Substitutions in a nanobody against an IS110-like transposase domain

The target was a transposase IS110-like N-terminal domain-containing protein from Bacillota, whose sequence here may cover just one domain: MIYAGIDVAKDKHDCFITNSDGEVLFKAFTIQNNRDGFDDLFQKISSVTEDLAKVKVGLEATGHYSYNLLGYLVDKGLTTYVINPLHTNLYRKSLSLRKTKTDKVDARTIASMIMSDVNLKS

The starting binder was a nanobody (VHH) of 123 residues: EVQLVESGGGVVQPGGSLRLSCAASGFTLSGVGMYWYRQAAGIERELIASILSGGSTLYVDSVKGRFTISRDNSENTMYLQMNSLRAEDTGLYYCAALIVTVSGRLGKFNLYWGQGTLVTVSS

Backbone model:
């Protein structure tokens, strides 16, 4: 299994790629939030496996800046997850007192969280 | 039973305009991110525009200023207004919906596709 964590930002994204043994395949690297950047990420993923079904991609919470990357990744056949999905939930909205404290995590941590949760489900 | 049906494709001269429609059923399109892709002959399809659930839009550089993505929530329909069309815009145009399936702490992204509508820009 190959795990990629993506820390999304406006103009660029930080990425980290590891395997199920915890070996770092690519230390943190940055891609532009455009087709050239998306192709760079895909080339790195393809360089470590010929079977895309072995790849799990994760990011923390989605926003405006992640949607093009998400569409690209899923279209390429990469299984892609969001950690701590933020829904408009009427039940949680009725509790309205507090925004959930959500700390941003780096791409390395995102990859580790996906690896932990996906492996437990299997 | 998520369904997306594109329409509005056709033959147009360079510099002309077309408006594509993507009618959605089986979900409310205002709650999800939506995309337009295009595929020229012999090339992988490419993302060209997106509209987020909040209404924000994103475009690739090759279509910025010429194409406008929008939606009409009362008709559950997304649109792509294409102006200043060029021969390189010829291709099969697909709409897609990015839908999240929640399982525990993870949300899995799924992409649903329409059948495509053909746009031909020729002199």
């Amino acid at each position: 299994m190959i795990y990629a964590g993506i820390d999304v930002a406006k103009d660029k994204h930080d990425c980290f790629i590891t395997n199920s043994d915890g070996e770092v395949l690519f230390k943190a690297f940055t891609i532009q939030n455009n087709r050239d950047g998306f192709d760079d990420l895909f080339q790195k993923i393809s360089s470590v496996t010929e079977d895309l079904a072995k790849v799990k991609v994760g990011l923390e919470a989605t926003g405006h800046y992640s949607y093009n990357l998400l569409g690209y990744l899923v279209d390429k056949g990469l299984t892609t997850y969001v950690i701590n999905p933020l829904h408009t939930n009427l039940y949680r909205k009725s509790l309205s007192l507090r925004k959930t404290k959500t700390d941003k995590v780096d791409a390395r941590t995102i990859a580790s969280m996906i690896m932990s949760d996906v492996n437990l489900k299997s | 039973e998520v369904q997306l049906v594109e329409s509005g494709g056709g033959v147009v001269q360079p510099g002309g305009s077309l408006r594509l429609s993507c009618a959605a059923s089986g979900f409310t399109l205002s709650g999800v991110g939506m995309y337009w892709y295009r595929q020229a002959a012999g090339i992988e399809r490419e993302l060209i525009a997106s509209i987020l659930s909040g209404g924000s839009t994103l475009y690739v550089d090759s279509v910025k200023g010429r194409f406008t993505i929008s939606r009409d929530n009362s008709e559950n329909t997304m649109y792509l207004q294409m102006n200043s069309l060029r021969a390189e815009d010829t291709g099969l145009y697909y709409c897609a919906a990015l839908i999240v399936t929640v399982s525990g702490r993870l949300g899995k992204f799924n992409l649903y596709w329409g059948q495509g509508t053909l746009v031909t820009v020729s002199s």

Residues are numbered sequentially along each chain, without an antibody numbering scheme. Every structure and outcome described here was computed, and none was measured.

The site had a helical side and a strand edge. On the helical side, the nanobody's CDR1 and CDR2 met target His64, Tyr67 and Asn68, while its framework residues Glu44 and Arg45 formed salt bridges with target Lys76 and Asp75. CDR3 ran along the strand, pairing backbone to backbone with target Thr80, Val82 and the adjoining Asn84, and also reached target Asp117 and Lys121. Each candidate was made from the running best, initially the starting binder, and compared with it.

G107T, in CDR3, came out far behind in the prediction. Binder Gly107 had shared a backbone hydrogen bond with target Val82, and with threonine there the nanobody could not be placed reliably. A branched side chain may be hard to fit where the two backbones run so close.

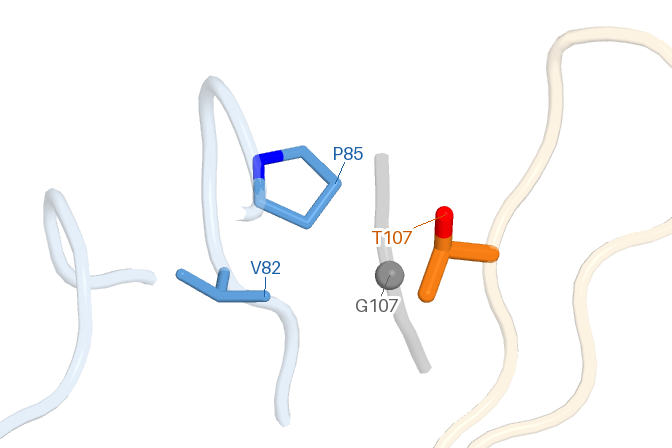
G107T laid onto the earlier pose, with the old residue in gray, the new side chain in orange and target Val82 and Pro85 in blue. Each close-up shows one of several predicted models, with close polar atoms joined by dashes; some don't hold up in repeat predictions, and the text doesn't count them.

Together, L98E, S103D and L106N were predicted to diminish binding greatly. Binder Leu98 had rested on target Leu70, Ser103 had hydrogen-bonded to target Lys121, and Leu106 had lain against target Tyr81, Ile83 and Asp117. No dependable complex emerged. Putting polar groups on largely hydrophobic surfaces was a plausible cause, though no single substitution could be blamed.

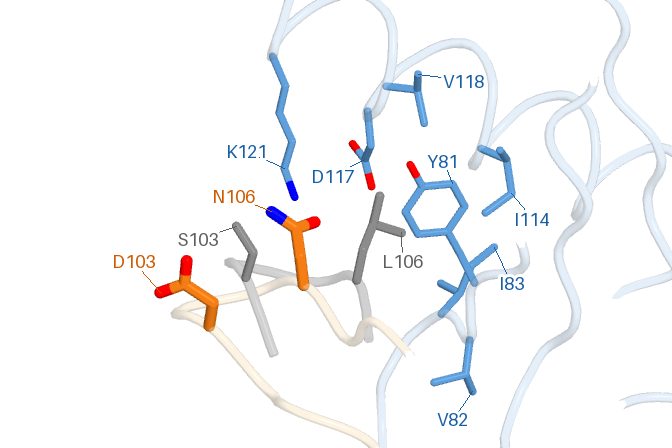
L106N and S103D laid onto the earlier pose, near target Tyr81, Ile83, Asp117 and Lys121.

The candidate with T57S, L58S and V102Y came out ahead in the prediction. Binder Val102 had touched only target Pro85, whereas the broader tyrosine also covered Val82 and Asn84. In CDR2, position 58 traded contact with target His64 for a hydrogen bond to Asn68, and position 57 lost a marginal touch on His64. Elsewhere, the backbone of binder Gly104 gained a hydrogen bond to target Asn84, while binder Tyr35 lost one to target Gly71. The ring's wider coverage may have helped, but the credit belonged to the set, and all three substitutions entered the running best.

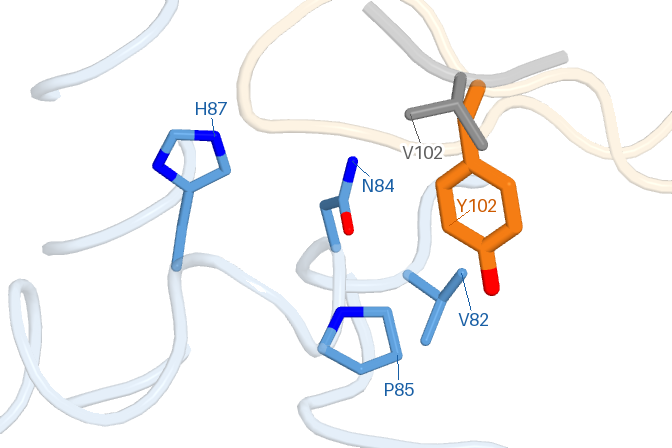
V102Y beside target Val82, Asn84, Pro85 and His87.

S58N, R105S and L106Y put the next candidate behind in the prediction. Binder Asn58 only grazed target Asn68, to which serine had hydrogen-bonded. Binder Ser105 kept the backbone bond to target Asn84 but lacked arginine's reach to Tyr91 and Asp117. Binder Tyr106 retained target Tyr81 while giving up Ile83, Ile114 and Asp117. Binder Tyr102 also lost target Asn84 and Pro85, suggesting that the loop sat less snugly.

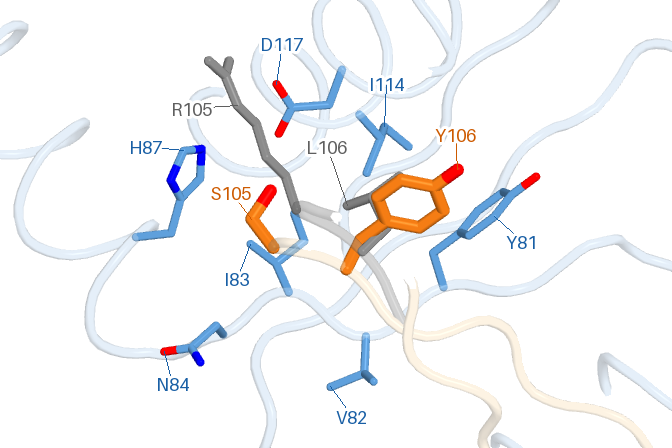
L106Y and R105S with target Tyr81, Ile83, Asn84, His87 and Asp117.

A large drop in binding was predicted for Y102V, L106N and K108G, and the nanobody's position became uncertain. The substitutions removed the ring over target Val82, Asn84 and Pro85, the leucine against target Ile83 and Ile114, and the lysine along target Tyr81. CDR3 probably lost too much nonpolar contact at once.

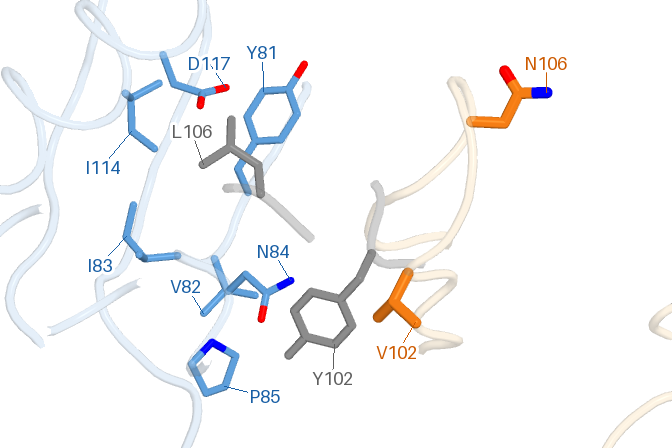
L106N and Y102V laid onto the earlier pose, near target Tyr81, Ile83, Pro85 and Ile114.

Pairing L98E with L106M left the candidate far behind in the prediction, without a trustworthy pose. Binder Leu98 had contacted target Tyr67 and Leu70, where a charged glutamate would presumably be costly to bury. Methionine kept position 106 hydrophobic but changed its shape, so either substitution could have contributed.

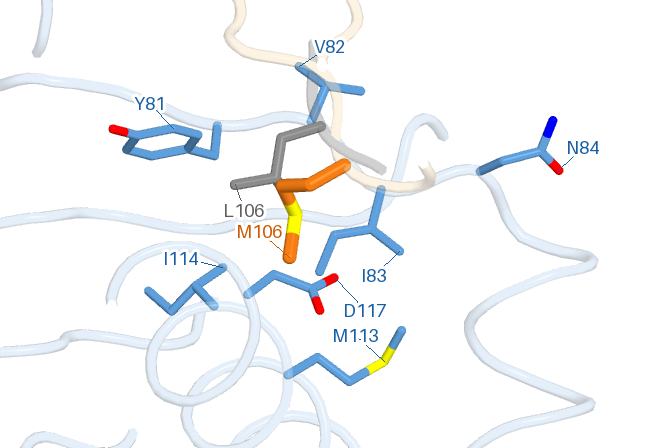
L106M among target Tyr81, Ile83, Met113, Ile114 and Asp117.

On its own, L52Y in CDR2 was predicted to boost binding. Binder Leu52 had leaned on target His64 and Tyr67, and tyrosine kept both contacts while adding a hydrogen bond to target Asn68. A ring with a polar tip suits such a mixed aromatic and polar surface, although the gain could have come from the ring, the bond or both. Tyr52 was carried forward.

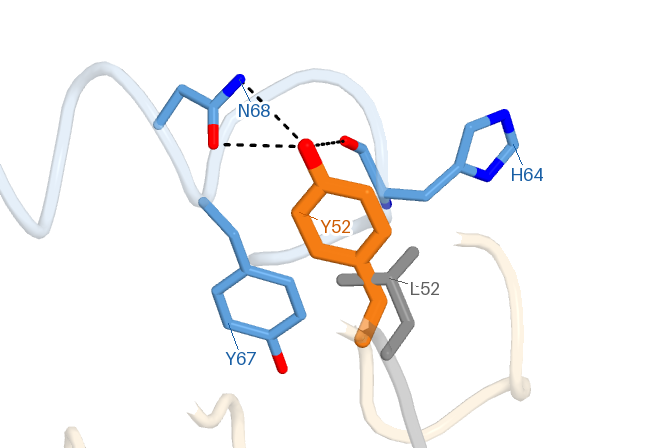
L52Y with target His64, Tyr67 and Asn68.

With G33P and S58F, the candidate came out ahead in the prediction. Binder Gly33 in CDR1 had made no lasting contact, while proline lay against target Tyr67, which binder Leu98 no longer touched. At binder position 58, the hydrogen bond to target Asn68 gave way to a phenyl ring resting on the same residue. Better coverage of the helix may have outweighed the lost bond. Both substitutions joined the running best.

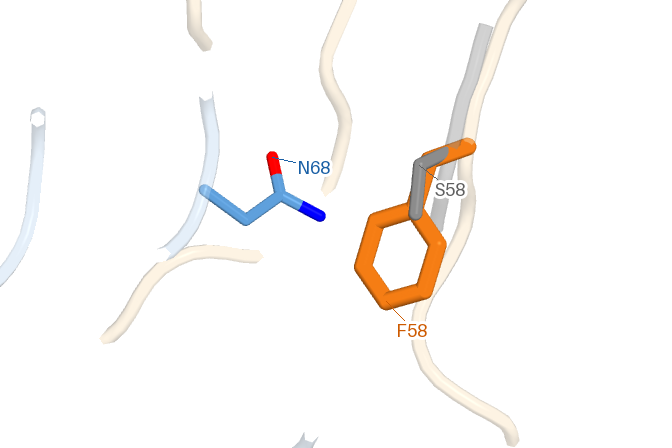
S58F next to target Asn68.

The combination of L106W, K108R and L111Y was predicted to diminish binding sharply. Binder Leu106 had sat among target Tyr81, Ile83, Ile114 and Asp117, Lys108 on target Tyr81, and Leu111 against target Val74 and Asp75. Each replacement was larger, so crowding was possible, but the modelled complex was too uncertain to show it.

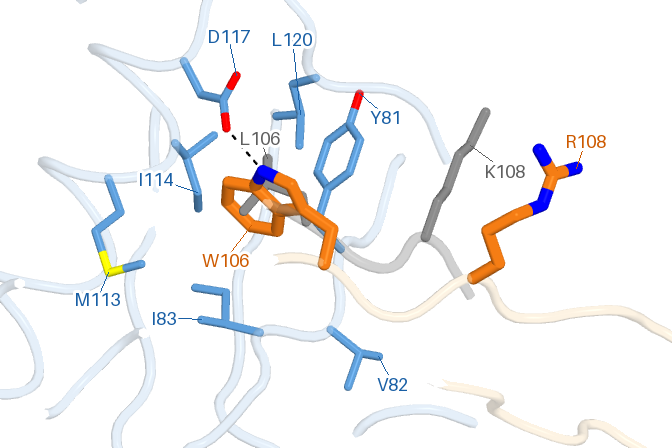
L106W and K108R near target Tyr81, Ile83, Ile114 and Asp117.

Y35F, G107T and F109N came out far behind in the prediction, and the pose shifted. Binder Phe109 had nestled among target Thr62, Leu70, Thr80, Tyr81 and Val82, with a backbone bond to Thr80, whereas asparagine held no consistent contact. Binder Thr107 lost the backbone bond to target Val82, and Phe35, lacking a hydroxyl, lost the bond to the backbone of target Tyr67. Binder Gly104 now paired with target Val82, suggesting that CDR3 had slipped along the strand.

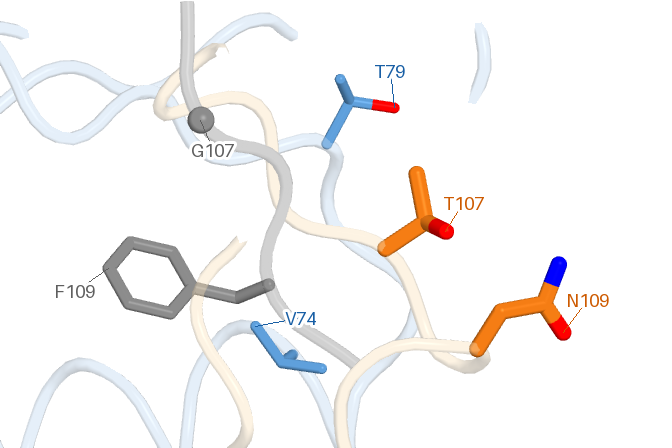
F109N and G107T near target Val74 and Thr79, with the old binder laid onto the new pose.

Binding was predicted to diminish greatly with L106R, K108R and F109Y. Binder Arg106 made a salt bridge to target Asp117 but left Ile83 and Ile114. Binder Arg108 added contact with target Thr79, and Tyr109 lost target Thr62. Binder Tyr102 and Gly104 also let go of target Asn84. The new charge pair apparently could not offset the losses along the loop.

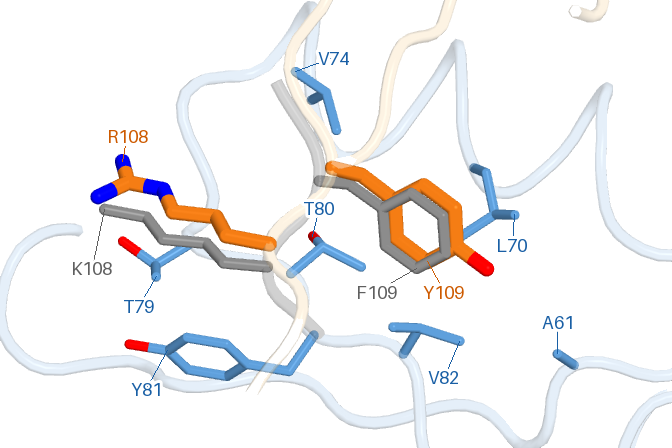
F109Y and K108R with target Leu70, Thr79, Thr80, Tyr81 and Val82.

The candidate carrying Y52F, L106I and F109Y fell behind in the prediction. Binder Phe52 stayed on target His64 and Tyr67 without the hydrogen bond to Asn68. Binder Ile106 missed target Ile83 and Ile114, perhaps because it branches closer to the backbone than leucine does. Binder Tyr109 kept its backbone bond, but its packing narrowed to target Leu70 and Val82. This candidate alone could not separate the three effects.

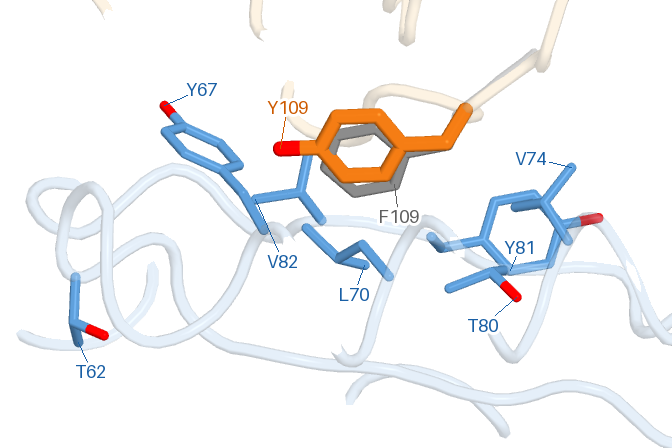
F109Y among target Thr62, Leu70, Thr80 and Val82.

For S50R with F109M, the prediction was much diminished binding, and no reliable arrangement was found. The small binder Ser50 had hydrogen-bonded to target Asn68, where arginine may have lacked room. Flexible methionine may also have been a poor stand-in for the flat ring between target Leu70 and Val82.

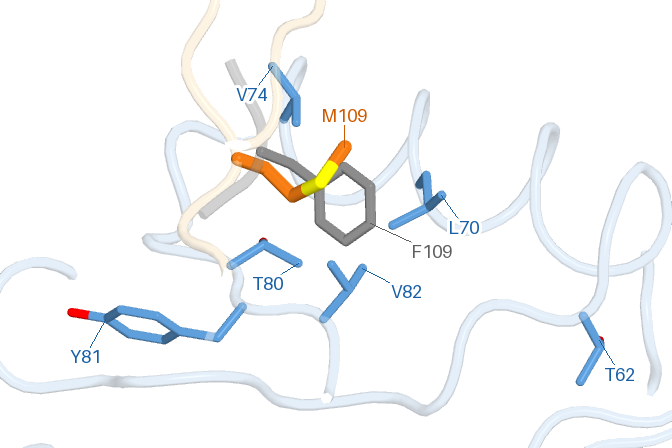
F109M with target Thr62, Leu70, Tyr81 and Val82.

Y52S, G107M and F109L together landed far behind in the prediction. They removed the binder's rings at target Tyr67 and Leu70 and added a side chain where glycine had paired with target Val82. With no credible placement of the nanobody, lost packing and new crowding both remained possible explanations.

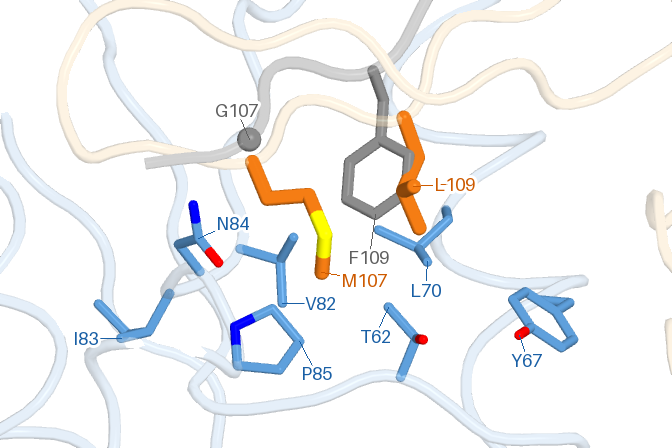
F109L and G107M laid onto the earlier pose, near target Thr62, Leu70 and Val82.

Introducing P33Y, Y52T and R105V was predicted to diminish binding by a wide margin. Binder Tyr33 still touched target Tyr67, and Thr52 still met target His64 and Tyr67, though without the bond to Asn68. Binder Val105 preserved the backbone bond to target Asn84 and the contact with His87, but lost arginine's salt bridge to Asp117. Those polar losses may have mattered, as may the missing ring at position 52.

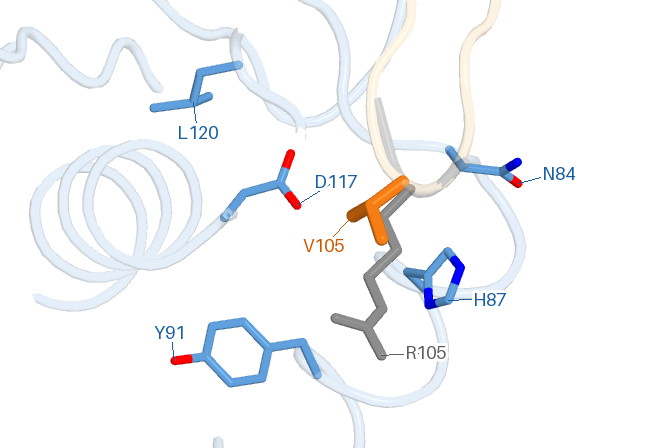
R105V near target Asn84, His87, Tyr91 and Asp117.

The single substitution G107K came out far behind in the prediction. The backbone bond to target Val82 survived, and binder Ser103 gained a hydrogen bond to target Lys121, but binder Tyr102 lost its contacts with target Val82, Asn84 and Pro85. Taken with the threonine and methionine candidates, this suggested that the loop needed glycine's small size or backbone freedom to settle against the target.

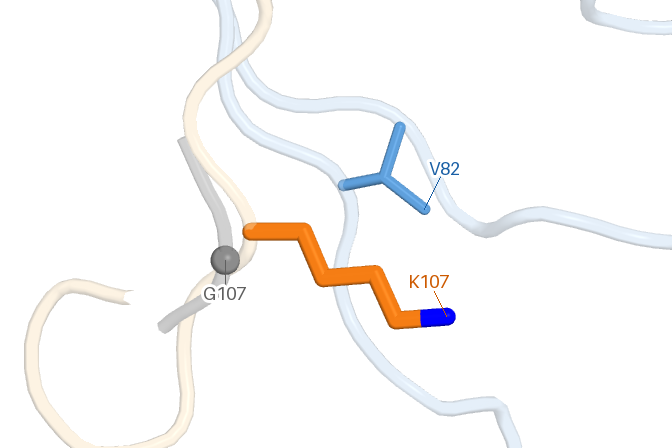
G107K beside target Val82.

F58V was predicted to diminish binding severely. Valine scarcely reached target Asn68, which the phenyl ring had covered. Binder Leu47 also lost target Asn68, Tyr35 stopped leaning on target Tyr67, and Leu106 lost target Ile114. Since the smaller serine had served at position 58 in an earlier running best, size alone seemed an incomplete explanation, and valine may have altered how the nanobody was seated.

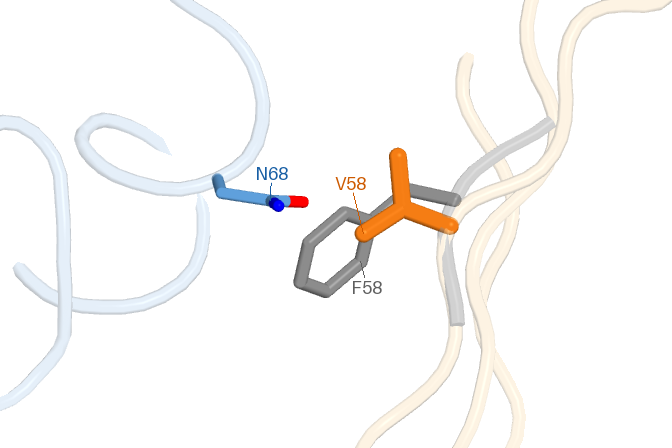
F58V next to target Asn68.

Y52F with F109Y came out about level in the prediction, and the running best was retained. Binder Phe52 kept target His64 and Tyr67 but lost the bond to Asn68. Binder Tyr109 gained a hydrogen bond to target Thr62 and kept its backbone bond, while no longer lying against Thr80 and Tyr81. The substitutions may each have been harmless, or may have offset each other. The earlier candidate that also carried L106I had fallen behind, which pointed to isoleucine as the liability there.

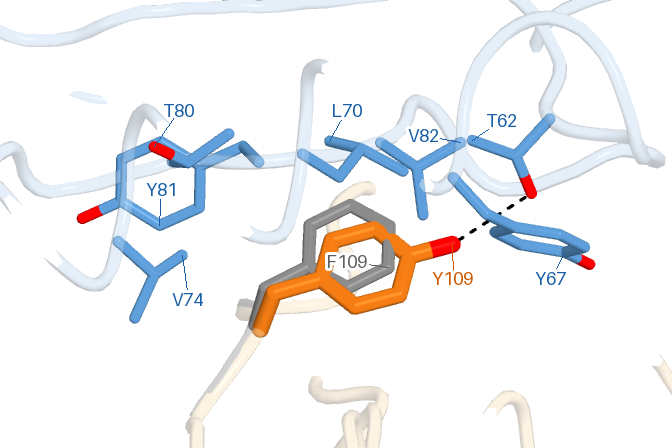
F109Y with target Thr62, Leu70, Thr80, Tyr81 and Val82.

The best design overall carried G33P, L52Y, T57S, L58F (by way of serine) and V102Y, and came out far ahead of the start in the prediction, with a confidently modelled interface. Its sequence was: EVQLVESGGGVVQPGGSLRLSCAASGFTLSGVPMYWYRQAAGIERELIASIYSGGSSFYVDSVKGRFTISRDNSENTMYLQMNSLRAEDTGLYYCAALIVTYSGRLGKFNLYWGQGTLVTVSS

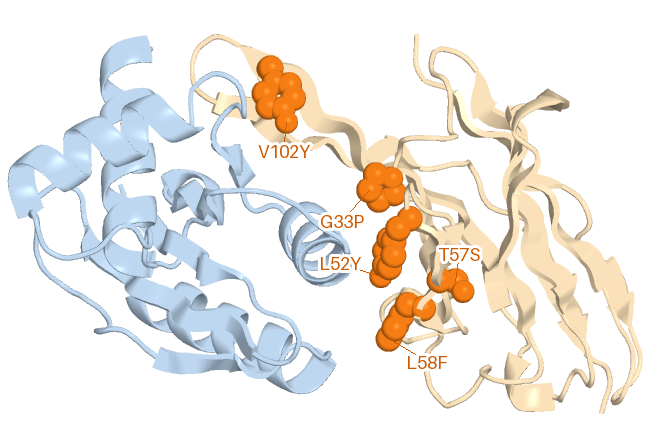
The whole final complex, with the target in pale blue, the binder in pale orange and side chains that differ from the start as orange spheres.

Against this target, the predictions favored a CDR3 whose backbone paired with target Thr80, Val82 and Asn84. Within that loop, the clearest preferences were glycine at 107 and leucine at 106, the latter reaching target Ile83 and Ile114. Evidence from combined substitutions also supported an aromatic ring at binder position 109 against target Leu70 and Val82, tyrosine at 102 over target Pro85, arginine at 105 near target Asp117, and leucine at 98 on target Leu70. On the helical side, the favored binder covered target His64, Tyr67 and Asn68 with aromatic rings at 52 and 58, alongside its own Pro33, Tyr35 and Ser50. The predictions disfavored replacing binder Gly107 or putting valine at 58, as well as combinations that replaced Leu106, put a charge at 98 or removed the ring at 109.